The target is a four-helix bundle copper-binding protein from Pseudomonadota.

Target sequence: MTTTANPYQACIDACNACVIACNECFAGCLKEDDPKMMARCMALDVDCAAICSLSVGAMARNSEMAKHFCRLCSEICLACANECAHHQHDHCVRCAETCRACSKACLAMVN

Starting nanobody, numbered sequentially rather than by an antibody scheme: DVQLQASGGGSVQAGGSLRLSCVASQNSVGSRFAGWYRQVPGSQRERVALIIGRYIDYAGSVEGRFTISRDNAKNSIYLQMNNLKPEDSAVYYCRAFPSRSYWGQGTQVTVSS

Predicted starting complex, target first:
Amino acid sequence: MTTTANPYQACIDACNACVIACNECFAGCLKEDDPKMMARCMALDVDCAAICSLSVGAMARNSEMAKHFCRLCSEICLACANECAHHQHDHCVRCAETCRACSKACLAMVN
Amino acid sequence: DVQLQASGGGSVQAGGSLRLSCVASQNSVGSRFAGWYRQVPGSQRERVALIIGRYIDYAGSVEGRFTISRDNAKNSIYLQMNNLKPEDSAVYYCRAFPSRSYWGQGTQVTVSS
Repeated sequence: MTTTANPYQACIDACNACVIACNECFAGCLKEDDPKMMARCMALDVDCAAICSLSVGAMARNSEMAKHFCRLCSEICLACANECAHHQHDHCVRCAETCRACSKACLAMVN
Repeated sequence: DVQLQASGGGSVQAGGSLRLSCVASQNSVGSRFAGWYRQVPGSQRERVALIIGRYIDYAGSVEGRFTISRDNAKNSIYLQMNNLKPEDSAVYYCRAFPSRSYWGQGTQVTVSS
């Protein structure tokens, strides 16, 4: 996977999609009949959206800390993806798929 | 609502190529998640390829042989499948996640040894 202008651009795209998917998942979980059963998913959605947003900013600035953020982002996105995958609602499925892709994208930036 | 139309399936000998197309009824394949999935009878659908903006990822079993691409002007995504193997035989589905999940109708790919 190669970009011509910003080596982080593919990862930025994945993280931006993840920010959106995680926030949509949080909102969807909040509206479910039994939000208590979604508590862990919702908590990880918040963490994942936050670290993805921070990582996008760092990558866009070519920050010397960008790879450190990507390492943590990869870990949090994977945890979020694994939790969301336990649920069948569309917002959970989308979040799980997007977060898993983002985790892989971020891991590729480490080094 | 978005309608997705998948096409391009067919029968081919092992080693051959096919190109699948998926046309969206409106602009829903842009920078958000889109991808190709496949399913053999009795199994769950498995992801083959995905595209999110400029990020592209493939299942290990197809990497190097399949290429996903997108044409935003035509609201389409494609899957170029080269060096096809009998284990690639499946019904292939395209998927888009603009605001909720949309699936195309499946297109059958059959690879003979």

Every structure and every effect on binding described here comes from computational prediction, not from measurement.

Q: What happens when the binder's CDR1 takes the swap F to K at position 33?

A: The design ranks far lower, and the starting sequence stays. Binder F33 rests against target E97. Lysine could in principle pair with that glutamate, but no reliable pose emerges, which suggests that the site needs the ring's broad surface more than another positive charge.

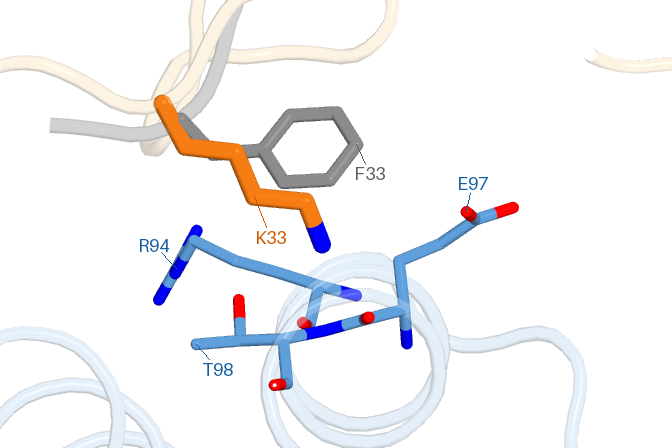
F to K at position 33, overlaid on the earlier pose, with the old side chain gray, the new one orange and target R94, E97 and T98 blue. Here and below, any dashes link polar atoms that lie close in one sampled model; only those that persist from model to model count as bonds in the text.

Q: How does the binder fare with I to A at position 52, Y to V at position 55 and S to H at position 101?

A: The calculation strongly disfavors the combination, and it is dropped. In CDR2, binder Y55 covers target A10, A14, A101 and A105, while binder I52 grazes the same area. Binder S101 in CDR3 only brushes target D90. Alanines leave a low, nonpolar surface that smaller side chains may fail to cover, but with three swaps and no dependable pose, the cause is uncertain.

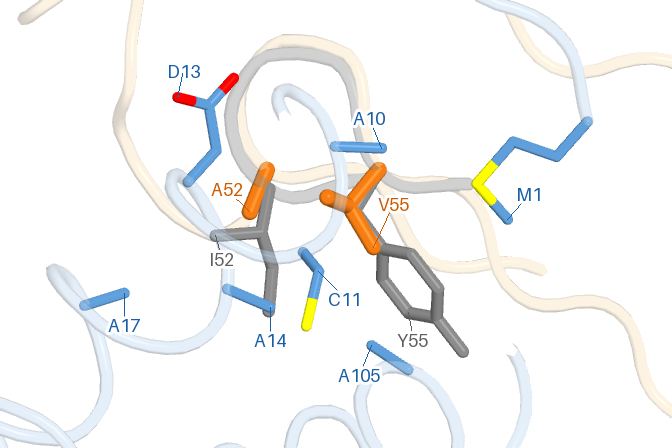
Y to V at position 55 and I to A at position 52, overlaid on the earlier pose near target A10, D13, A14, A17 and A105.

Q: What does S to R at position 99, in CDR3, do?

A: The ranking hardly moves, so serine stays. Both residues make a backbone hydrogen bond to target R94. Such a bond need not depend on the side chain, and arginine adds no other contact.

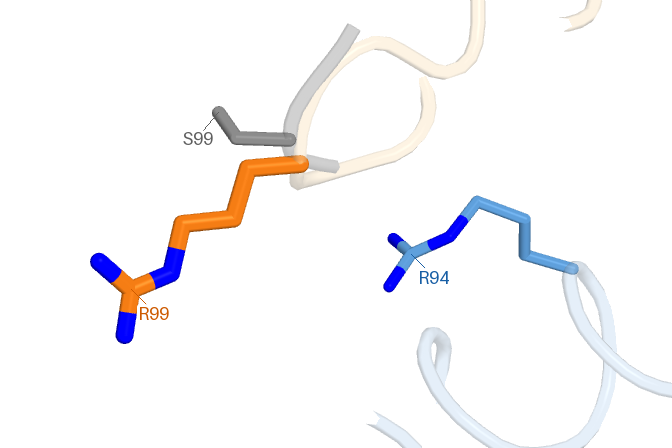
S to R at position 99, beside target R94.

Q: How does S to N at position 31, in CDR1, compare with the start?

A: It ranks higher and becomes the best design so far. Binder S31 has no lasting contact, and N31 only skims target A17. Meanwhile, the backbone hydrogen bond from binder S99 to target R94 disappears. These contacts do not explain the gain.

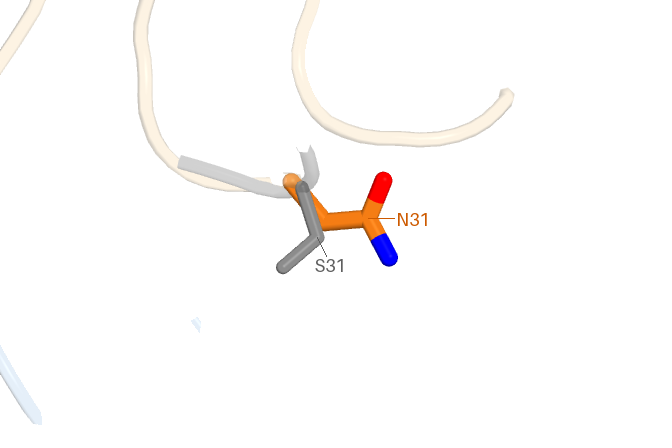
S to N at position 31, with no target residue close enough to draw.

Q: With N31 carried forward, what follows from F to Q at position 33, D to V at position 57 and F to Y at position 97?

A: The set is predicted to impair binding severely and is discarded. Beforehand, binder F33 and F97 both lean on target E97, F97 also meets target R94, and binder D57 forms a salt bridge with target K104. Afterward, the binder cannot be placed with confidence. Losing a ring, losing a charge pair or adding a hydroxyl could each contribute.

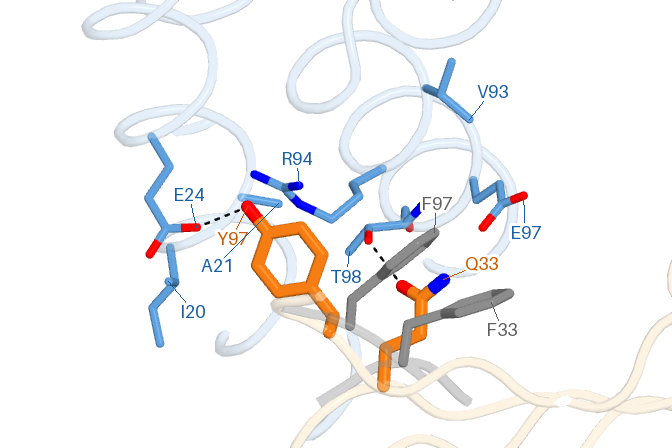
F to Y at position 97 and F to Q at position 33, with target I20, E24, V93, R94 and E97.

Q: What is the effect of G to E at position 53, in CDR2?

A: The design ranks level with the best design so far, and glycine stays. Binder G53 lightly touches target D13, whereas E53 lies against target A17 and I20 in a shifted pose. Binder F33 gains packing with target R94, and binder I52 with target T98. In exchange, binder R47 loses its salt bridge to target E97, and binder L50 and R54 lose their packing with target A101 and Q9, respectively. The gains and losses appear to cancel.

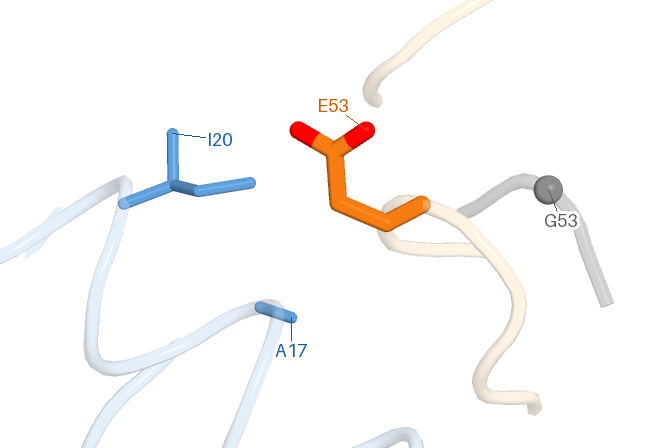
G to E at position 53, near target A17 and I20, with the old binder overlaid on the new pose.

Q: How does the calculation treat R to D at position 54, in CDR2?

A: It strongly disfavors the swap, so arginine remains. Binder R54 lies along target Q9, A10 and D13, with a backbone hydrogen bond to D13. The aspartate design has no trustworthy pose. Its short side chain may cover too little of the helix while holding a negative charge close to the backbone and to target D13.

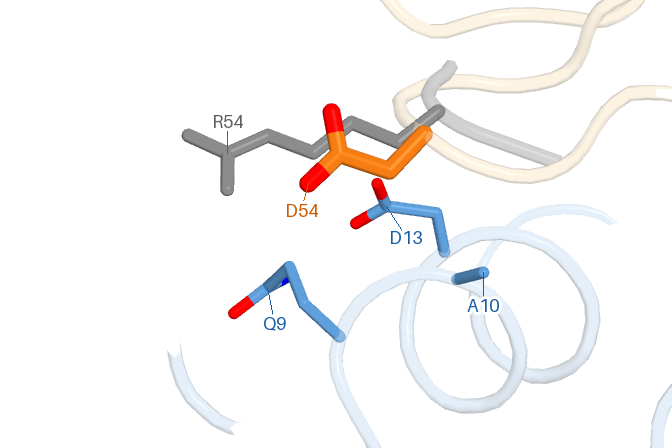
R to D at position 54, with target Q9, A10 and D13.

Q: What comes of S to N at position 101, in CDR3?

A: The swap is predicted to stabilize the complex, giving a new best design so far. Binder S101 hydrogen bonds to target D90 at this stage, while N101 sits against target V93. The larger side chain may gain more from that packing than it gives up with the polar bond.

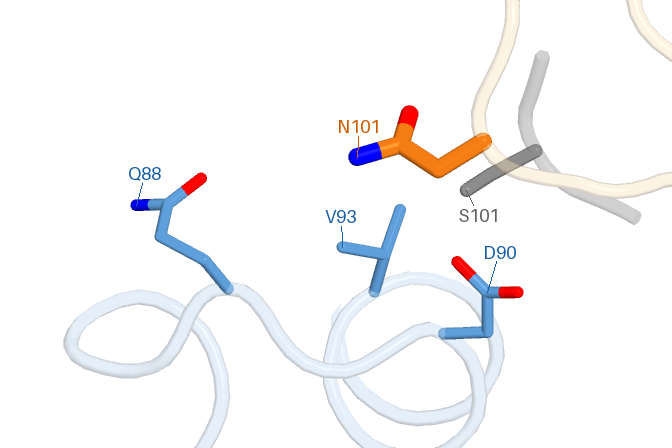
S to N at position 101, with target Q88, D90 and V93.

Q: Starting from N31 and N101, how does the binder fare with L to T at position 50, R to G at position 100 and N to S at position 101?

A: This design ranks higher, and all three swaps carry forward. In CDR2, binder L50 presses on target A101, which T50 only grazes. In CDR3, binder R100 brushes target D90, and G100 has no persistent contact. Binder N101 meets target V93, while the restored S101 now fits against both target D90 and V93.

Like charges also draw close, binder D1 to target D90 and binder R47 to target R100, yet the design comes out ahead. Glycine's flexibility may help the loop settle, but no single swap can be credited.

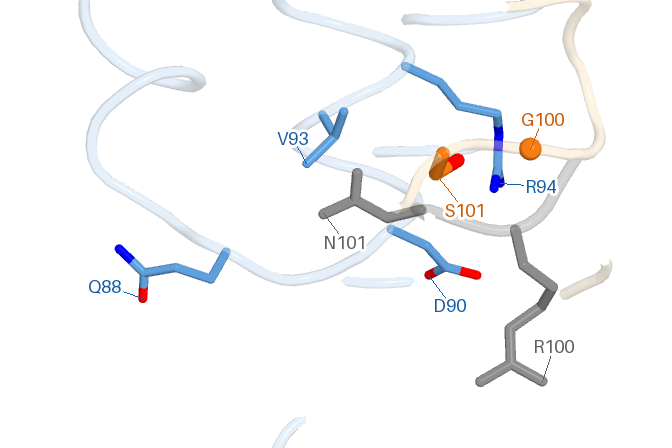
N to S at position 101 and R to G at position 100, with target Q88, D90, V93 and R94.

Q: What does N to H at position 31 do to the best design so far?

A: Predicted binding is about the same, and asparagine is kept. Either residue makes only glancing contact with target D13 and A17, so this CDR1 position seems to lie at the rim, with room for a ring but little use for one.

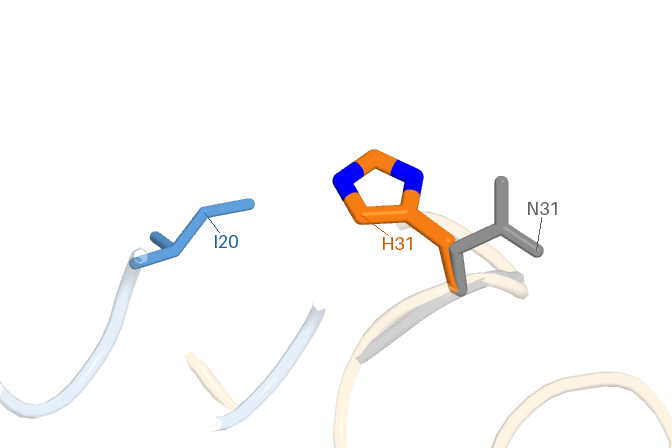
N to H at position 31, near target I20.

Q: What comes of Y to D at position 55, in CDR2?

A: The design ranks far lower, so tyrosine stays. Binder Y55 spreads over target A10, A14, A101 and A105, and with aspartate there the calculation finds no reliable placement for the binder. A short, charged side chain probably leaves this nonpolar patch uncovered, and the alanines offer its charge no partner. Because this swap comes alone, the loss can be traced to position 55.

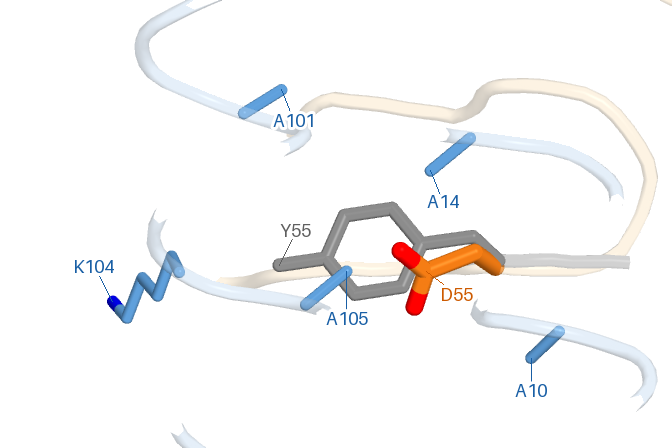
Y to D at position 55, overlaid on the earlier pose near target A10, A14, A101, K104 and A105.

Q: How does P to E at position 98, in CDR3, turn out?

A: It is predicted to destabilize the complex greatly and is not kept. Binder P98 just reaches target R94, and E98 finds no steady partner. Elsewhere, binder R47 loses its salt bridge to target E97 and nears the like charge of target K104. Binder S101 trades packing on target D90 for a backbone hydrogen bond. Proline restricts the backbone, so its likely role is to shape the loop.

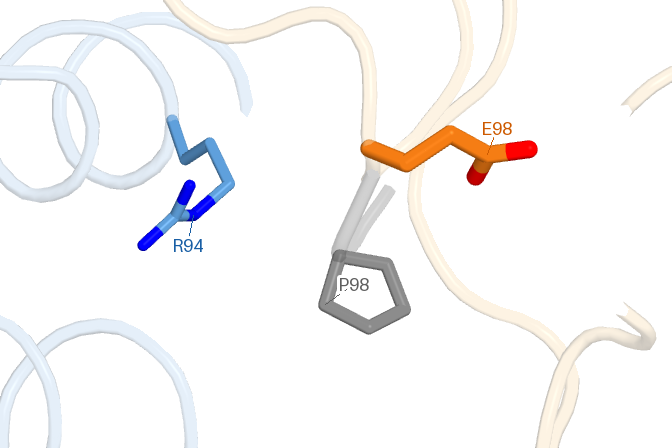
P to E at position 98, beside target R94.

Q: What happens with R to E at position 54?

A: The calculation has no clear preference, and arginine stays. Binder R54 here meets target Q9 and D13 and forms a salt bridge with D13. E54 gives up that bridge but keeps the backbone hydrogen bond and rests on target Q9 and A10. Since glutamate is tolerated and aspartate is not, length and backbone fit probably matter more than charge.

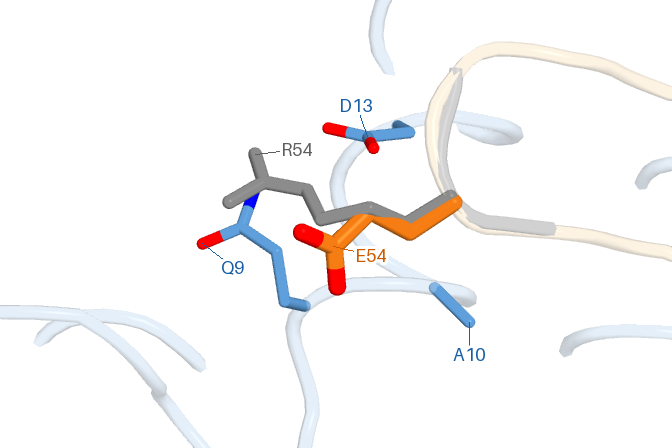
R to E at position 54, with target Q9, A10 and D13.

Q: What is the effect of F to Y at position 33?

A: The design ranks about the same, so phenylalanine remains. Both rings lie against target E97 and A101, and tyrosine adds a hydrogen bond to E97 without evident benefit. Set beside the lysine result, this points to the ring as the useful feature.

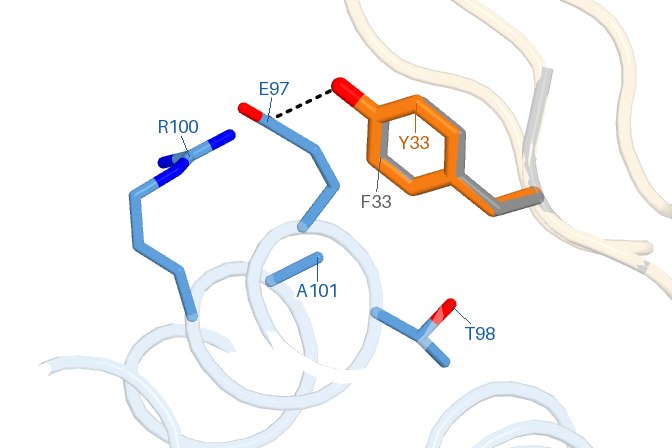
F to Y at position 33, with target E97, T98, R100 and A101.

Q: How does the binder fare with F to A at position 33, D to E at position 57 and Y to F at position 58?

A: It ranks far lower, and the swaps are dropped. Binder A33 loses the ring's contacts with target E97 and A101 and merely skims T98. Binder E57 keeps the salt bridge to target K104 and adds one to target R100, while position 58 has no steady contact either way. Target E97 gains a hydrogen bond from binder T50 but loses its bonds to binder Y37 and R95. The missing ring is a plausible cause, though it is not isolated.

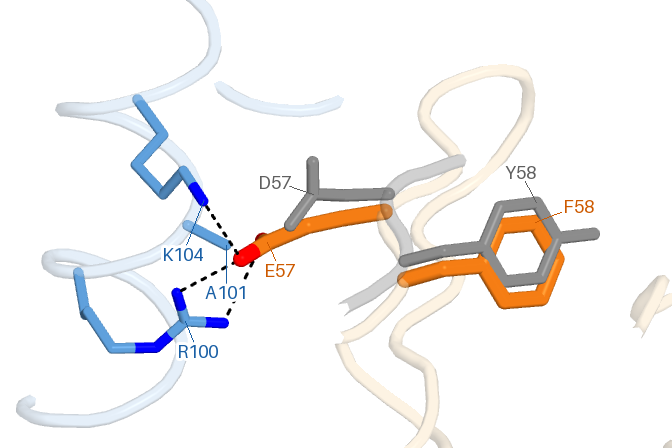
D to E at position 57 and Y to F at position 58, with target R100, A101 and K104.

Q: What follows from R to H at position 32, in CDR1?

A: The swap is predicted to impair binding, so arginine stays. Binder R32 lies on target I20 and forms a salt bridge with target E24, though it sits near the like charge of target R94. Histidine, shorter and mostly neutral, holds no contact. The lost attraction apparently outweighs any relief from repulsion.

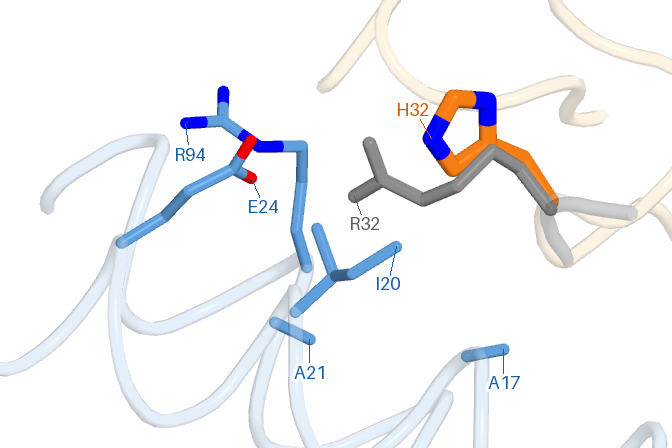
R to H at position 32, with target I20, E24 and R94.

Q: What does Y to F at position 102, in CDR3, do?

A: Predicted stability is essentially unchanged, and tyrosine is kept. Binder Y102 hydrogen bonds to the backbone of target Q88 and D90. F102 loses those bonds but still rests on D90, and binder S101 switches from packing against D90 to hydrogen bonding with it, which may compensate.

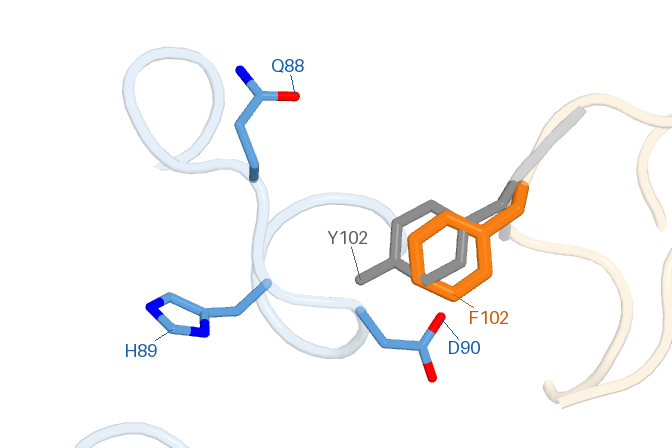
Y to F at position 102, with target Q88, H89 and D90.

The best design overall carries S to N at position 31, L to T at position 50 and R to G at position 100. It ranks far higher than the start, and its interface is predicted with confidence.

Final sequence: DVQLQASGGGSVQAGGSLRLSCVASQNSVGNRFAGWYRQVPGSQRERVATIIGRYIDYAGSVEGRFTISRDNAKNSIYLQMNNLKPEDSAVYYCRAFPSGSYWGQGTQVTVSS

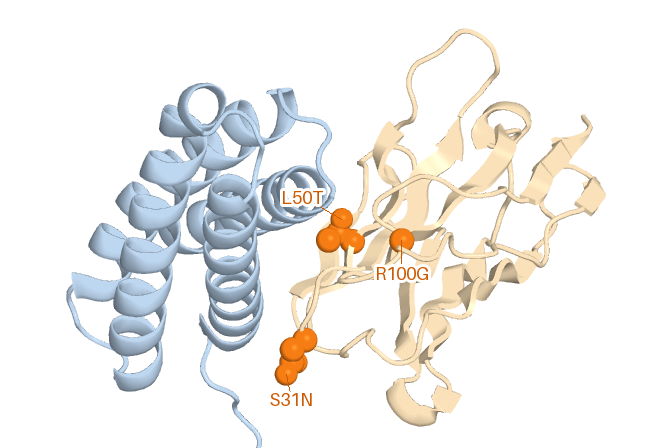
The final complex, with the target pale blue, the binder pale orange and the side chains that differ from the start as orange spheres.

Against this target, the predictions favor aromatic cover on the helices: binder Y55 over the alanine patch, and F or Y at position 33 beside target E97. They favor keeping that glutamate surrounded by binder Y37, R47, R95 and F97, with a long positive side chain at position 32 for target E24. The best design also pairs an acid at position 57 with target K104 and sets a ring at position 102 against target D90. Position 54 appears to need reach more than a particular charge.

The predicted gains that last come from binder N31 and from binder T50, G100 and S101 together. The calculation disfavors designs that remove the ring at position 33 or 55, put aspartate at 54 or histidine at 32, or trade the proline at 98 for glutamate.